Scientist: The target is a thioredoxin-dependent peroxiredoxin from Flavobacteriia.

Target sequence: MKIGDICPEFEGINQFNQSIRSKELIRKKYLVIFFYPKDFTPGCTVEVCGFRDNYEQLKALNCEVIGISADSVSRHHSFSQKYNLNYHLLSDSKKEIRKMFKVPTHLFGIIPGRVTYVIDLEGKICGINNSLSDAHSHIKFAINSVKN

Starting minibinder: QKFYESEDAAKEIIKILRKLRKQKIDTPEGIKKFLKENGYPADEGYVYILAELMDDDYYEKLVKAFQ

Backbone model:
């Protein structure tokens, strides 16, 4: 995926067994879609808590936040309860959404990539941040991309 | 691009992970201390890469691929 590409239409089940369809959000809100490796790992915990702490600011900018990993709905529920997460975590157990976005992997396919996409009000990708090693960068990047 | 993306880096990472697992060091803070004490690079990005790879599933896949 590159800047200016149309956001793929996707659907997933969140941590509360609710169907979340991107078609209902695209062109109505900015979207911050962040892919992360695995619930409960230290880097992923930093990332989800950073988005939690900044979610009200993003909401005030007419932005929805969606986290995506291959973890089950029940594992997302446990993760969201432990860290009091206030946005959707979608279960991508078959990695279909990750394939639509062409999210890269690391270490020869062993670690799923950590990538944040920002979708503008025209439904286009306006920001891409790809950093496995710097989980904090994704939050700052998302806020800056939505403001600009 | 990233120093952790090469086959040589993967083999070095496996050596470090084995030492961490033997000493039961699995927190970012403990990993950073271990790296400094043993003369390894200890920047925050590398610390968090190692912390992610302490996950048993990722560790087992990495060792299987590069043993």
């Amino acid at each position: 995926m590159k800047i200016g590409d149309i956001c793929p239409e996707f659907e997933g089940i969140n941590q509360f067994n609710q169907s979340i369809r991107s078609k209902e959000l695209i062109r109505k809100k900015y979207l911050v879609i962040f892919f992360y490796p695995k619930d409960f790992t230290p880097g992923c915990t930093v990332e989800v808590c950073g988005f939690r702490d900044n979610y009200e600011q993003l909401k005030a900018l007419n932005c929805e936040v969606i986290g995506i990993s291959a973890d089950s709905v029940s594992r997302h529920h446990s993760f969201s309860q432990k860290y009091n997460l206030n946005y959707h975590l979608l279960s991508d157990s078959k990695k279909e959404i990750r394939k639509m976005f062409k999210v890269p992997t690391h270490l020869f396919g062993i670690i799923p990539g950590r990538v944040t996409y920002v979708i503008d009000l025209e439904g286009k990708i306006c920001g891409i941040n790809n950093s496995l090693s710097d989980a904090h960068s994704h939050i700052k990047f998302a806020i800056n991309s939505v403001k600009n | 691009q990233k120093f952790y993306e090469s086959e040589d880096a993967a083999k070095e990472i496996i050596k470090i992970l084995r030492k961490l697992r033997k000493q039961k060091i699995d927190t970012p803070e403990g990993i950073k201390k271990f790296l400094k004490e043993n003369g390894y690079p200890a920047d925050e990005g590398y610390v968090y890469i190692l912390a992610e790879l302490m996950d048993d599933d990722y560790y087992e896949k990495l060792v299987k691929a590069f043993q």

Colleague: All structures and mutation effects here are computed predictions, not measurements.

Scientist: What happens with Glu7 to Arg, Pro28 to Gln and Ala51 to Tyr in the binder?

Colleague: Predicted binding is far weaker, and no reliable pose emerges. The binder's Pro28, in helix 2, and Ala51, in helix 3, originally rest against the target's Pro42, while Glu7 only grazes the target's Phe108. Larger side chains may crowd that proline, though no single mutation can be blamed. The starting design remains the incumbent.

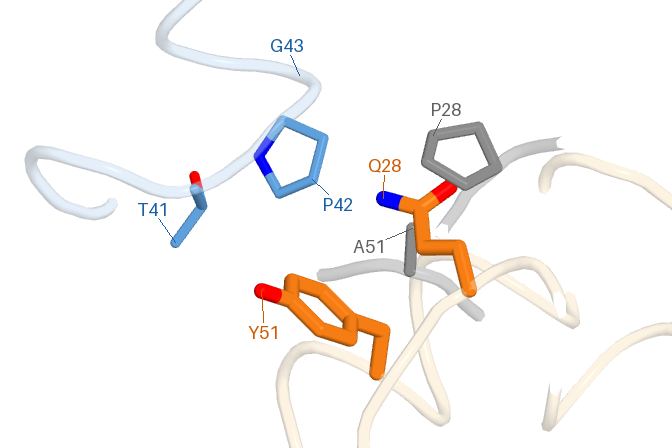
Ala51 to Tyr and Pro28 to Gln near the target's Thr41, Pro42 and Gly43, with old side chains gray, new ones orange and target residues blue. The close-ups each come from a single predicted structure, whose polar contacts are dashed; the text goes by what most predictions agree on, which may be fewer bonds.

Scientist: How about Ile49 to Leu and Glu52 to Asp, both in helix 3?

Colleague: That variant ranks worse and is set aside. Leu49 keeps the target's Leu132 but misses Ser133. The shorter Asp52 retains the salt bridge to the target's Arg114 and the hydrogen bond to Gly43's backbone, but gives up those to Thr41 and Cys44's backbone. Either mutation could be responsible.

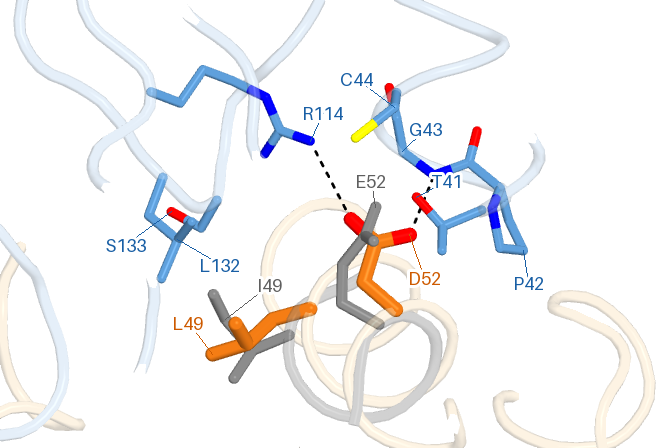
Glu52 to Asp and Ile49 to Leu, with the target's Thr41, Gly43, Cys44, Arg114, Leu132 and Ser133.

Scientist: And Glu52 to His, Tyr58 to Trp and Phe66 to Trp?

Colleague: The predicted effect is negative, so the incumbent stays. The pose shifts, and His52 abandons the target's Thr41, Gly43, Cys44 and Arg114 for Ile110 and Ile111. In helix 4, Trp58 meets the target's Ile110 instead of Pro37, Lys38 and Pro112, and Trp66 hardly reaches Phe108. Losing the acid or adding bulk could each displace the binder.

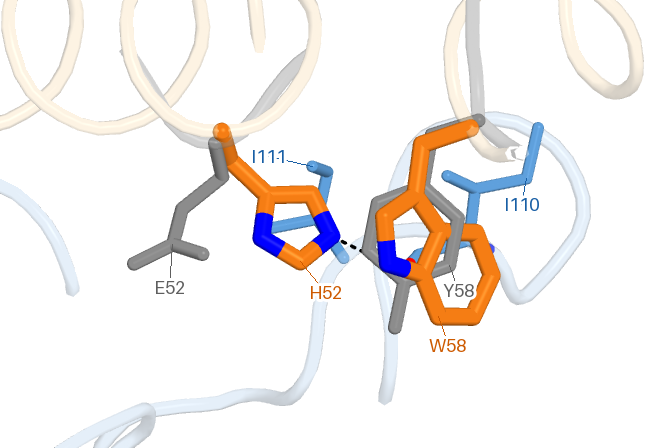
Glu52 to His and Tyr58 to Trp by the target's Ile110 and Ile111, with the old binder superimposed on the new pose.

Scientist: What about Glu5 to Asp, Glu52 to Asp and Tyr58 to Phe?

Colleague: Predicted affinity is higher, and all three mutations enter the incumbent. Asp5, in the opening loop, preserves the hydrogen bonds to the target's His106 and Leu107's backbone. Asp52 still pairs with the target's Arg114. Phe58 loses the hydrogen bond to the backbone of the target's Pro37 but stays against Pro37, Lys38 and Pro112, and the binder's Leu62 gains the target's Leu107. The credit can't be divided, but Asp52 is evidently tolerated in this combination.

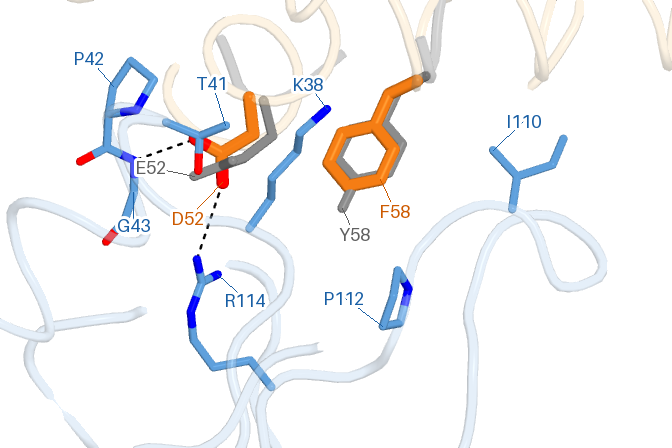
Glu52 to Asp and Tyr58 to Phe among the target's Lys38, Thr41, Gly43, Pro112 and Arg114.

Scientist: Suppose we take Asp57 to Asn and Phe58 to Tyr?

Colleague: It ranks far worse than the incumbent, with no dependable pose. Asn57 lacks the charge that pairs Asp57 with the target's Lys38. Tyrosine fits at 58 in the starting design, so I suspect the missing charge, though the surrounding sequence now differs too.

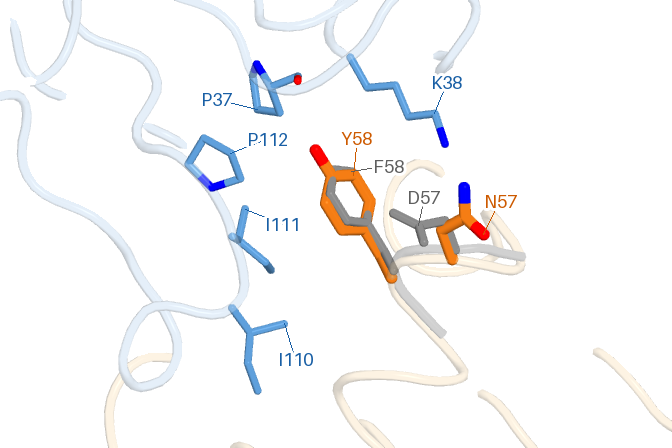
Phe58 to Tyr and Asp57 to Asn beside the target's Pro37, Lys38 and Pro112.

Scientist: What do Leu53 to Phe and Ala65 to Leu do?

Colleague: They are predicted to impair binding sharply. Phe53, in helix 3, keeps the target's Leu107 and Ile111, and Leu65 reaches Phe108 and Ile110, where alanine only brushes Ile110. But the binder's Ile49 loses the target's Leu132, and Leu62 loses the target's Leu107. The added bulk may disturb neighboring packing.

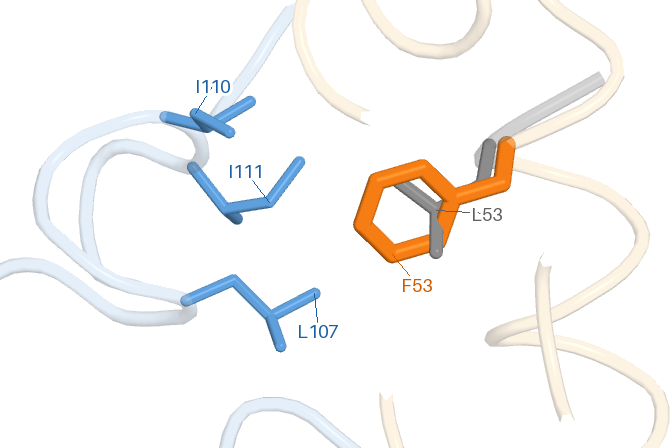
Leu53 to Phe with the target's Leu107, Ile110 and Ile111.

Scientist: Then Ala51 to Lys with Phe58 to Met?

Colleague: Predicted affinity is much lower, and the binder's placement is uncertain. A long, charged lysine replaces the methyl group against the target's Pro42, and a flexible chain replaces the flat ring against its Pro37 and Pro112. Either could spoil a close nonpolar fit.

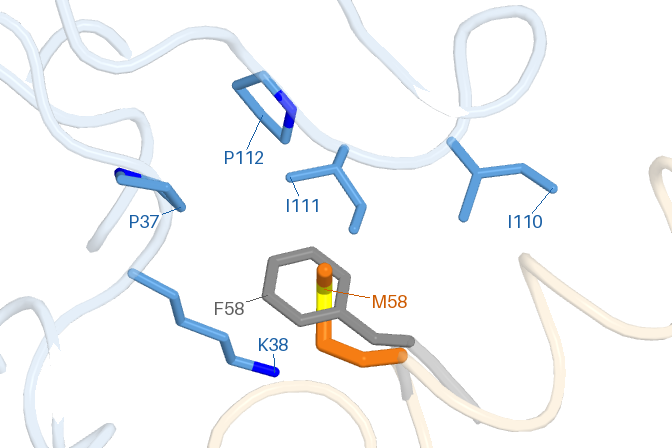
Phe58 to Met near the target's Pro37, Lys38 and Pro112, with the variant overlaid on the earlier pose.

Scientist: How do Glu7 to Val and Asp55 to His fare?

Colleague: The predicted effect is strongly negative. Val7, in helix 1, makes contact with the target's Phe108. His55, in the loop after helix 3, still touches the target's Lys38 and Thr41 but forms no salt bridge with that lysine. The binder's Leu53 also loses the target's Leu107. Packing may be a poor substitute for the charge pair.

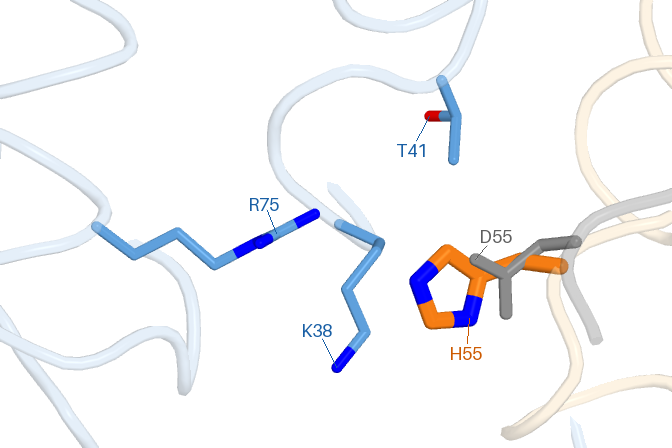
Asp55 to His with the target's Lys38, Thr41 and Arg75.

Scientist: What of Glu7 to Gln, Leu53 to Met and Phe58 to Trp?

Colleague: This variant ranks far worse and has no trustworthy pose. Position 7 is peripheral, so reshaping the side chains against the target's Leu107, Ile111 and Pro112 seems the likelier cause. Trp58 appears in an earlier setback too, but never alone.

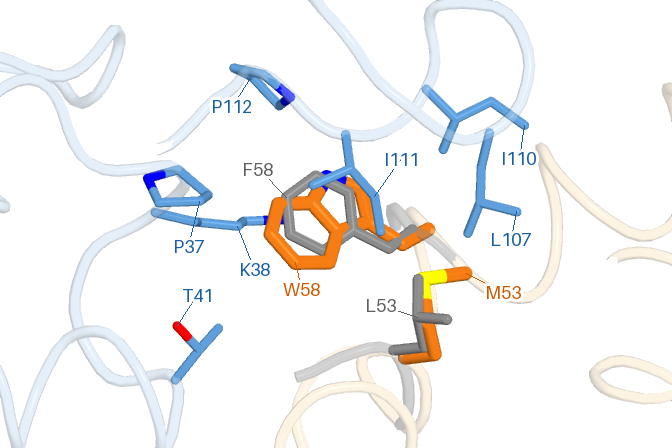
Phe58 to Trp and Leu53 to Met amid the target's Pro37, Lys38, Leu107, Ile111 and Pro112.

Scientist: And Asp55 to Glu with Phe58 to Leu?

Colleague: Predicted binding is much weaker. Glu55 keeps the charge yet loses the salt bridge to the target's Lys38, suggesting that length matters as well. Leu58 retains that lysine but no longer reaches the target's Pro37 or Pro112. Farther away, Asp5 loses its hydrogen bond to the backbone of the target's Leu107.

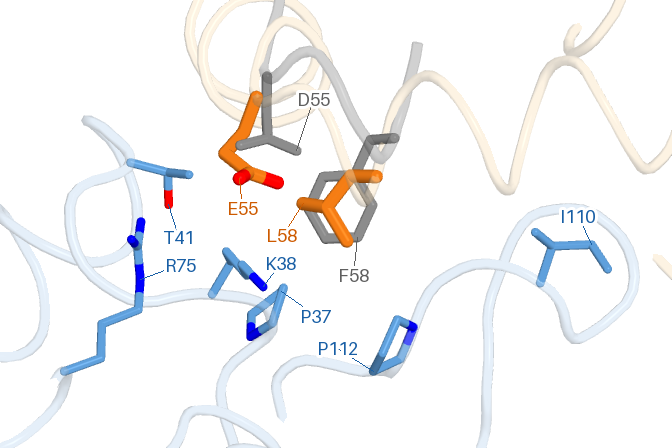
Phe58 to Leu and Asp55 to Glu near the target's Pro37, Lys38, Thr41 and Pro112.

Scientist: What if Asp55 goes to Phe, and Leu62 to Phe?

Colleague: The pair is predicted to impair binding severely, leaving the pose unresolved. Phe55 cannot form a salt bridge with the target's Lys38, and a ring at 62, in helix 4, may be too large where leucine meets the target's Leu107 and Ile110.

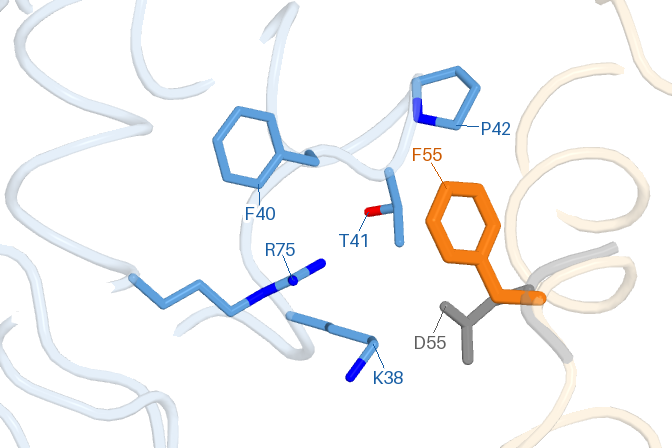
Asp55 to Phe beside the target's Lys38, Phe40, Thr41 and Pro42.

Scientist: How about Tyr48 to Gln, Leu53 to Phe and Leu62 to Arg?

Colleague: Predicted affinity is far lower, again without a credible pose. Gln48 removes the helix 3 ring covering the target's Pro42, Gly43 and Val46. Phe53 adds bulk, and Arg62 brings charge to a site facing the target's nonpolar Leu107 and Ile110. Any of these could contribute.

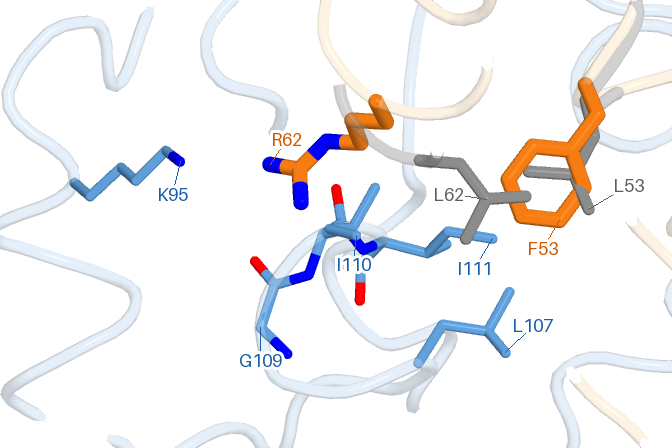
Leu62 to Arg and Leu53 to Phe near the target's Lys95, Leu107, Ile110 and Ile111, with the variant overlaid on the earlier pose.

Scientist: And Tyr48 to Phe, Ala51 to Gly and Asp52 to Tyr?

Colleague: The variant ranks much worse, and no convincing complex forms. Tyr52 puts a large neutral ring where an acid meets the target's Arg114 and Gly43 backbone, which seems the most drastic change. But Gly51 also removes the methyl against the target's Pro42, and Phe48 drops a hydroxyl.

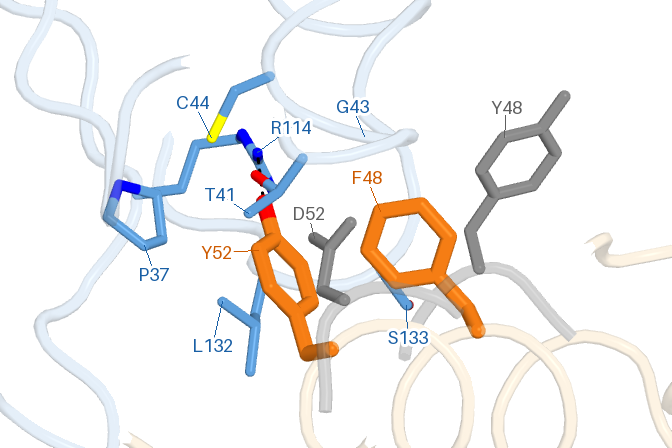
Asp52 to Tyr and Tyr48 to Phe with the target's Thr41, Gly43, Cys44 and Arg114.

Scientist: What comes of Lys32 to Arg, Asp57 to Glu and Ala65 to Arg?

Colleague: They are predicted to improve binding, and this variant becomes the incumbent. Position 32, in helix 2, has no lasting target contact either way. Glu57 maintains the salt bridge to the target's Lys38. Arg65 lies against the target's Ile110, plausibly using its long hydrocarbon stem. That contact may help, but its effect isn't isolated.

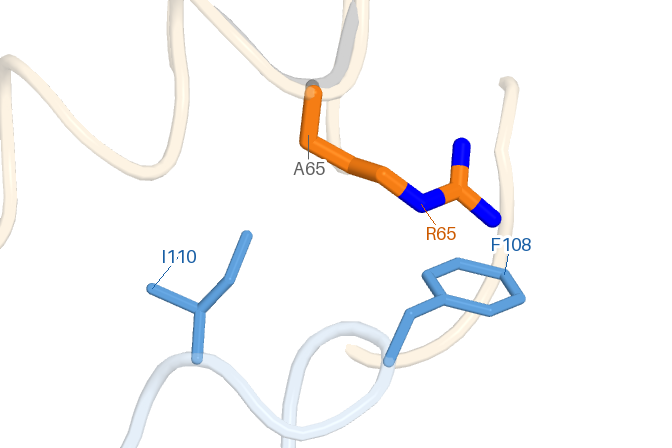
Ala65 to Arg by the target's Phe108 and Ile110.

Scientist: How do Tyr4 to Arg and Ala10 to Leu compare?

Colleague: Predicted binding is far weaker than the incumbent's. Tyr4, in the opening loop, lies against the target's His106 and Leu132, whereas Arg4 finds no stable partner. Leu10 gains packing with the target's Leu107 and Phe108, but the binder's Phe66 loses that phenylalanine. Both the lost ring and crowding are plausible causes.

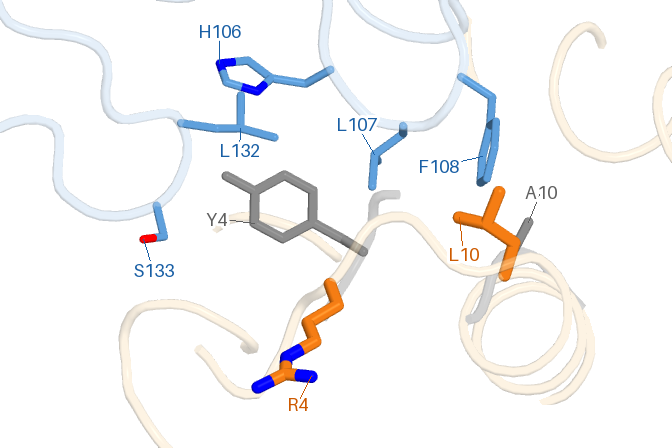
Tyr4 to Arg and Ala10 to Leu near the target's His106, Leu107, Phe108 and Leu132.

Scientist: What about Ala9 to Gly and Ile14 to Leu, in helix 1?

Colleague: The predicted effect is positive, so both join the incumbent. Neither position holds a steady target contact before or after. Elsewhere, Tyr4 gains the target's Leu107 and Tyr48 gains its Gly43. The binder may settle differently, but direct contacts don't explain the result.

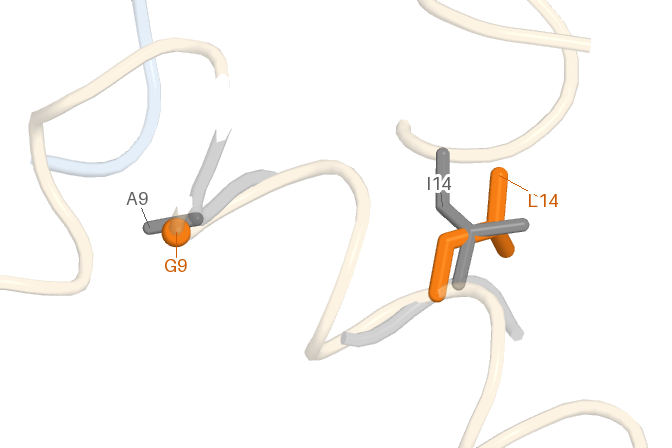
Ala9 to Gly and Ile14 to Leu, with no target residue near enough to show.

Scientist: And Asp5 to Lys, Ala10 to Pro and Lys61 to Arg?

Colleague: That ranks far worse. Lys5 forfeits the hydrogen bonds to the target's His106 and Leu107, and neighboring Tyr4 comes away from the target's His106 and Leu132. Pro10 touches the target's Phe108 but may distort helix 1. Arg61 keeps its packing on the target's Ile110 and adds a hydrogen bond to that backbone, yet sits near the target's similarly charged Lys95.

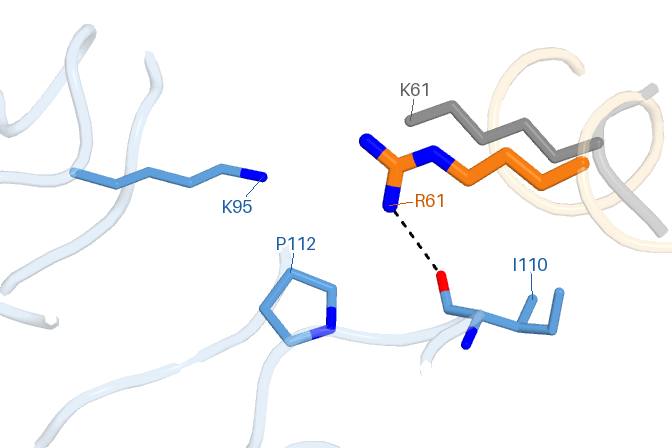
Lys61 to Arg with the target's Lys95, Ile110 and Pro112.

Scientist: What happens with Tyr48 to Phe and Lys61 to Trp?

Colleague: Predicted affinity is much lower. Phe48 keeps the target's Pro42 and Val46 but loses Gly43, while Trp61 touches the target's Ile110 just as lysine does. Such modest contact changes don't account for so large a drop.

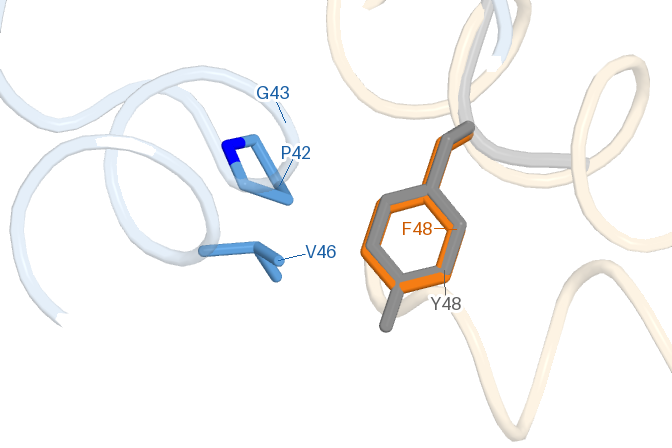
Tyr48 to Phe against the target's Pro42, Gly43 and Val46.

Scientist: And Asp52 to Ala, Arg65 to Ser and Phe66 to Asn?

Colleague: They are predicted to impair binding greatly. Ala52 loses hold of the target's Thr41, Gly43 and Arg114. Ser65 scarcely reaches the target's Ile110, and Asn66 leaves its Phe108. Polar anchoring and nonpolar packing disappear together, so their costs can't be separated.

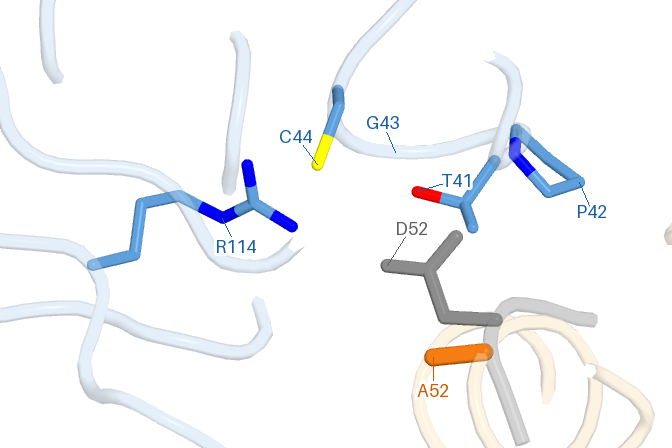
Asp52 to Ala near the target's Thr41, Gly43, Cys44 and Arg114.

Scientist: Which design comes out best overall?

Colleague: The incumbent carrying Glu5 to Asp, Ala9 to Gly, Ile14 to Leu, Lys32 to Arg, Glu52 to Asp, Asp57 to Glu, Tyr58 to Phe and Ala65 to Arg. It ranks far better than the start, and its interface is predicted with confidence.

Final sequence: QKFYDSEDGAKEILKILRKLRKQKIDTPEGIRKFLKENGYPADEGYVYILADLMDDEFYEKLVKRFQ

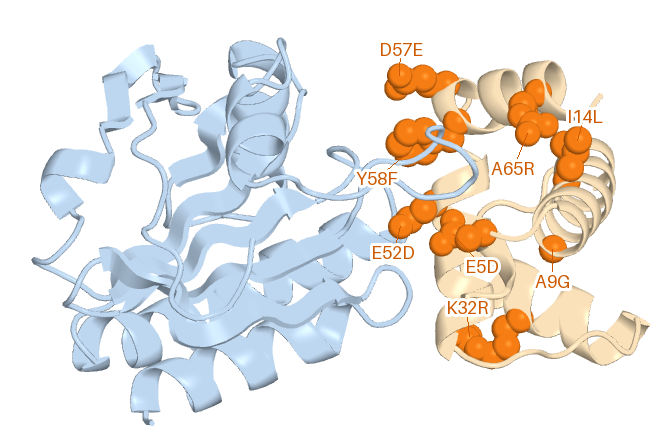
The final complex, with the target pale blue, the binder pale orange and side chains that differ from the start as orange spheres.

Scientist: So what does this target want from a binder?

Colleague: The predictions favor well-placed acids alongside closely fitted nonpolar side chains, though mutations always come in groups, so individual preferences are inferences. An acid at binder position 52 meets the target's Arg114 and Gly43 backbone. Asp55 and an acid at 57 pair with the target's Lys38, and an acid at 5 hydrogen-bonds to its His106 and Leu107.

For packing, they favor Tyr48, Pro28 and a small Ala51 around the target's Pro42, and Phe58, or the original tyrosine, against its Pro37 and Pro112. Tyr4 and Ile49 cover the target's Leu132 and Ser133. Leu53, Leu62, Phe66 and the long side chains of Lys61 and Arg65 line the target's hydrophobic loop from Leu107 to Ile111.

They argue against removing those acids, lengthening Asp55, replacing the rings at 4, 48 and 66, putting tryptophan or a nonaromatic residue at 58, or adding bulk at 51, 53 and 62. A new contact is a poor bargain when established ones are lost with it.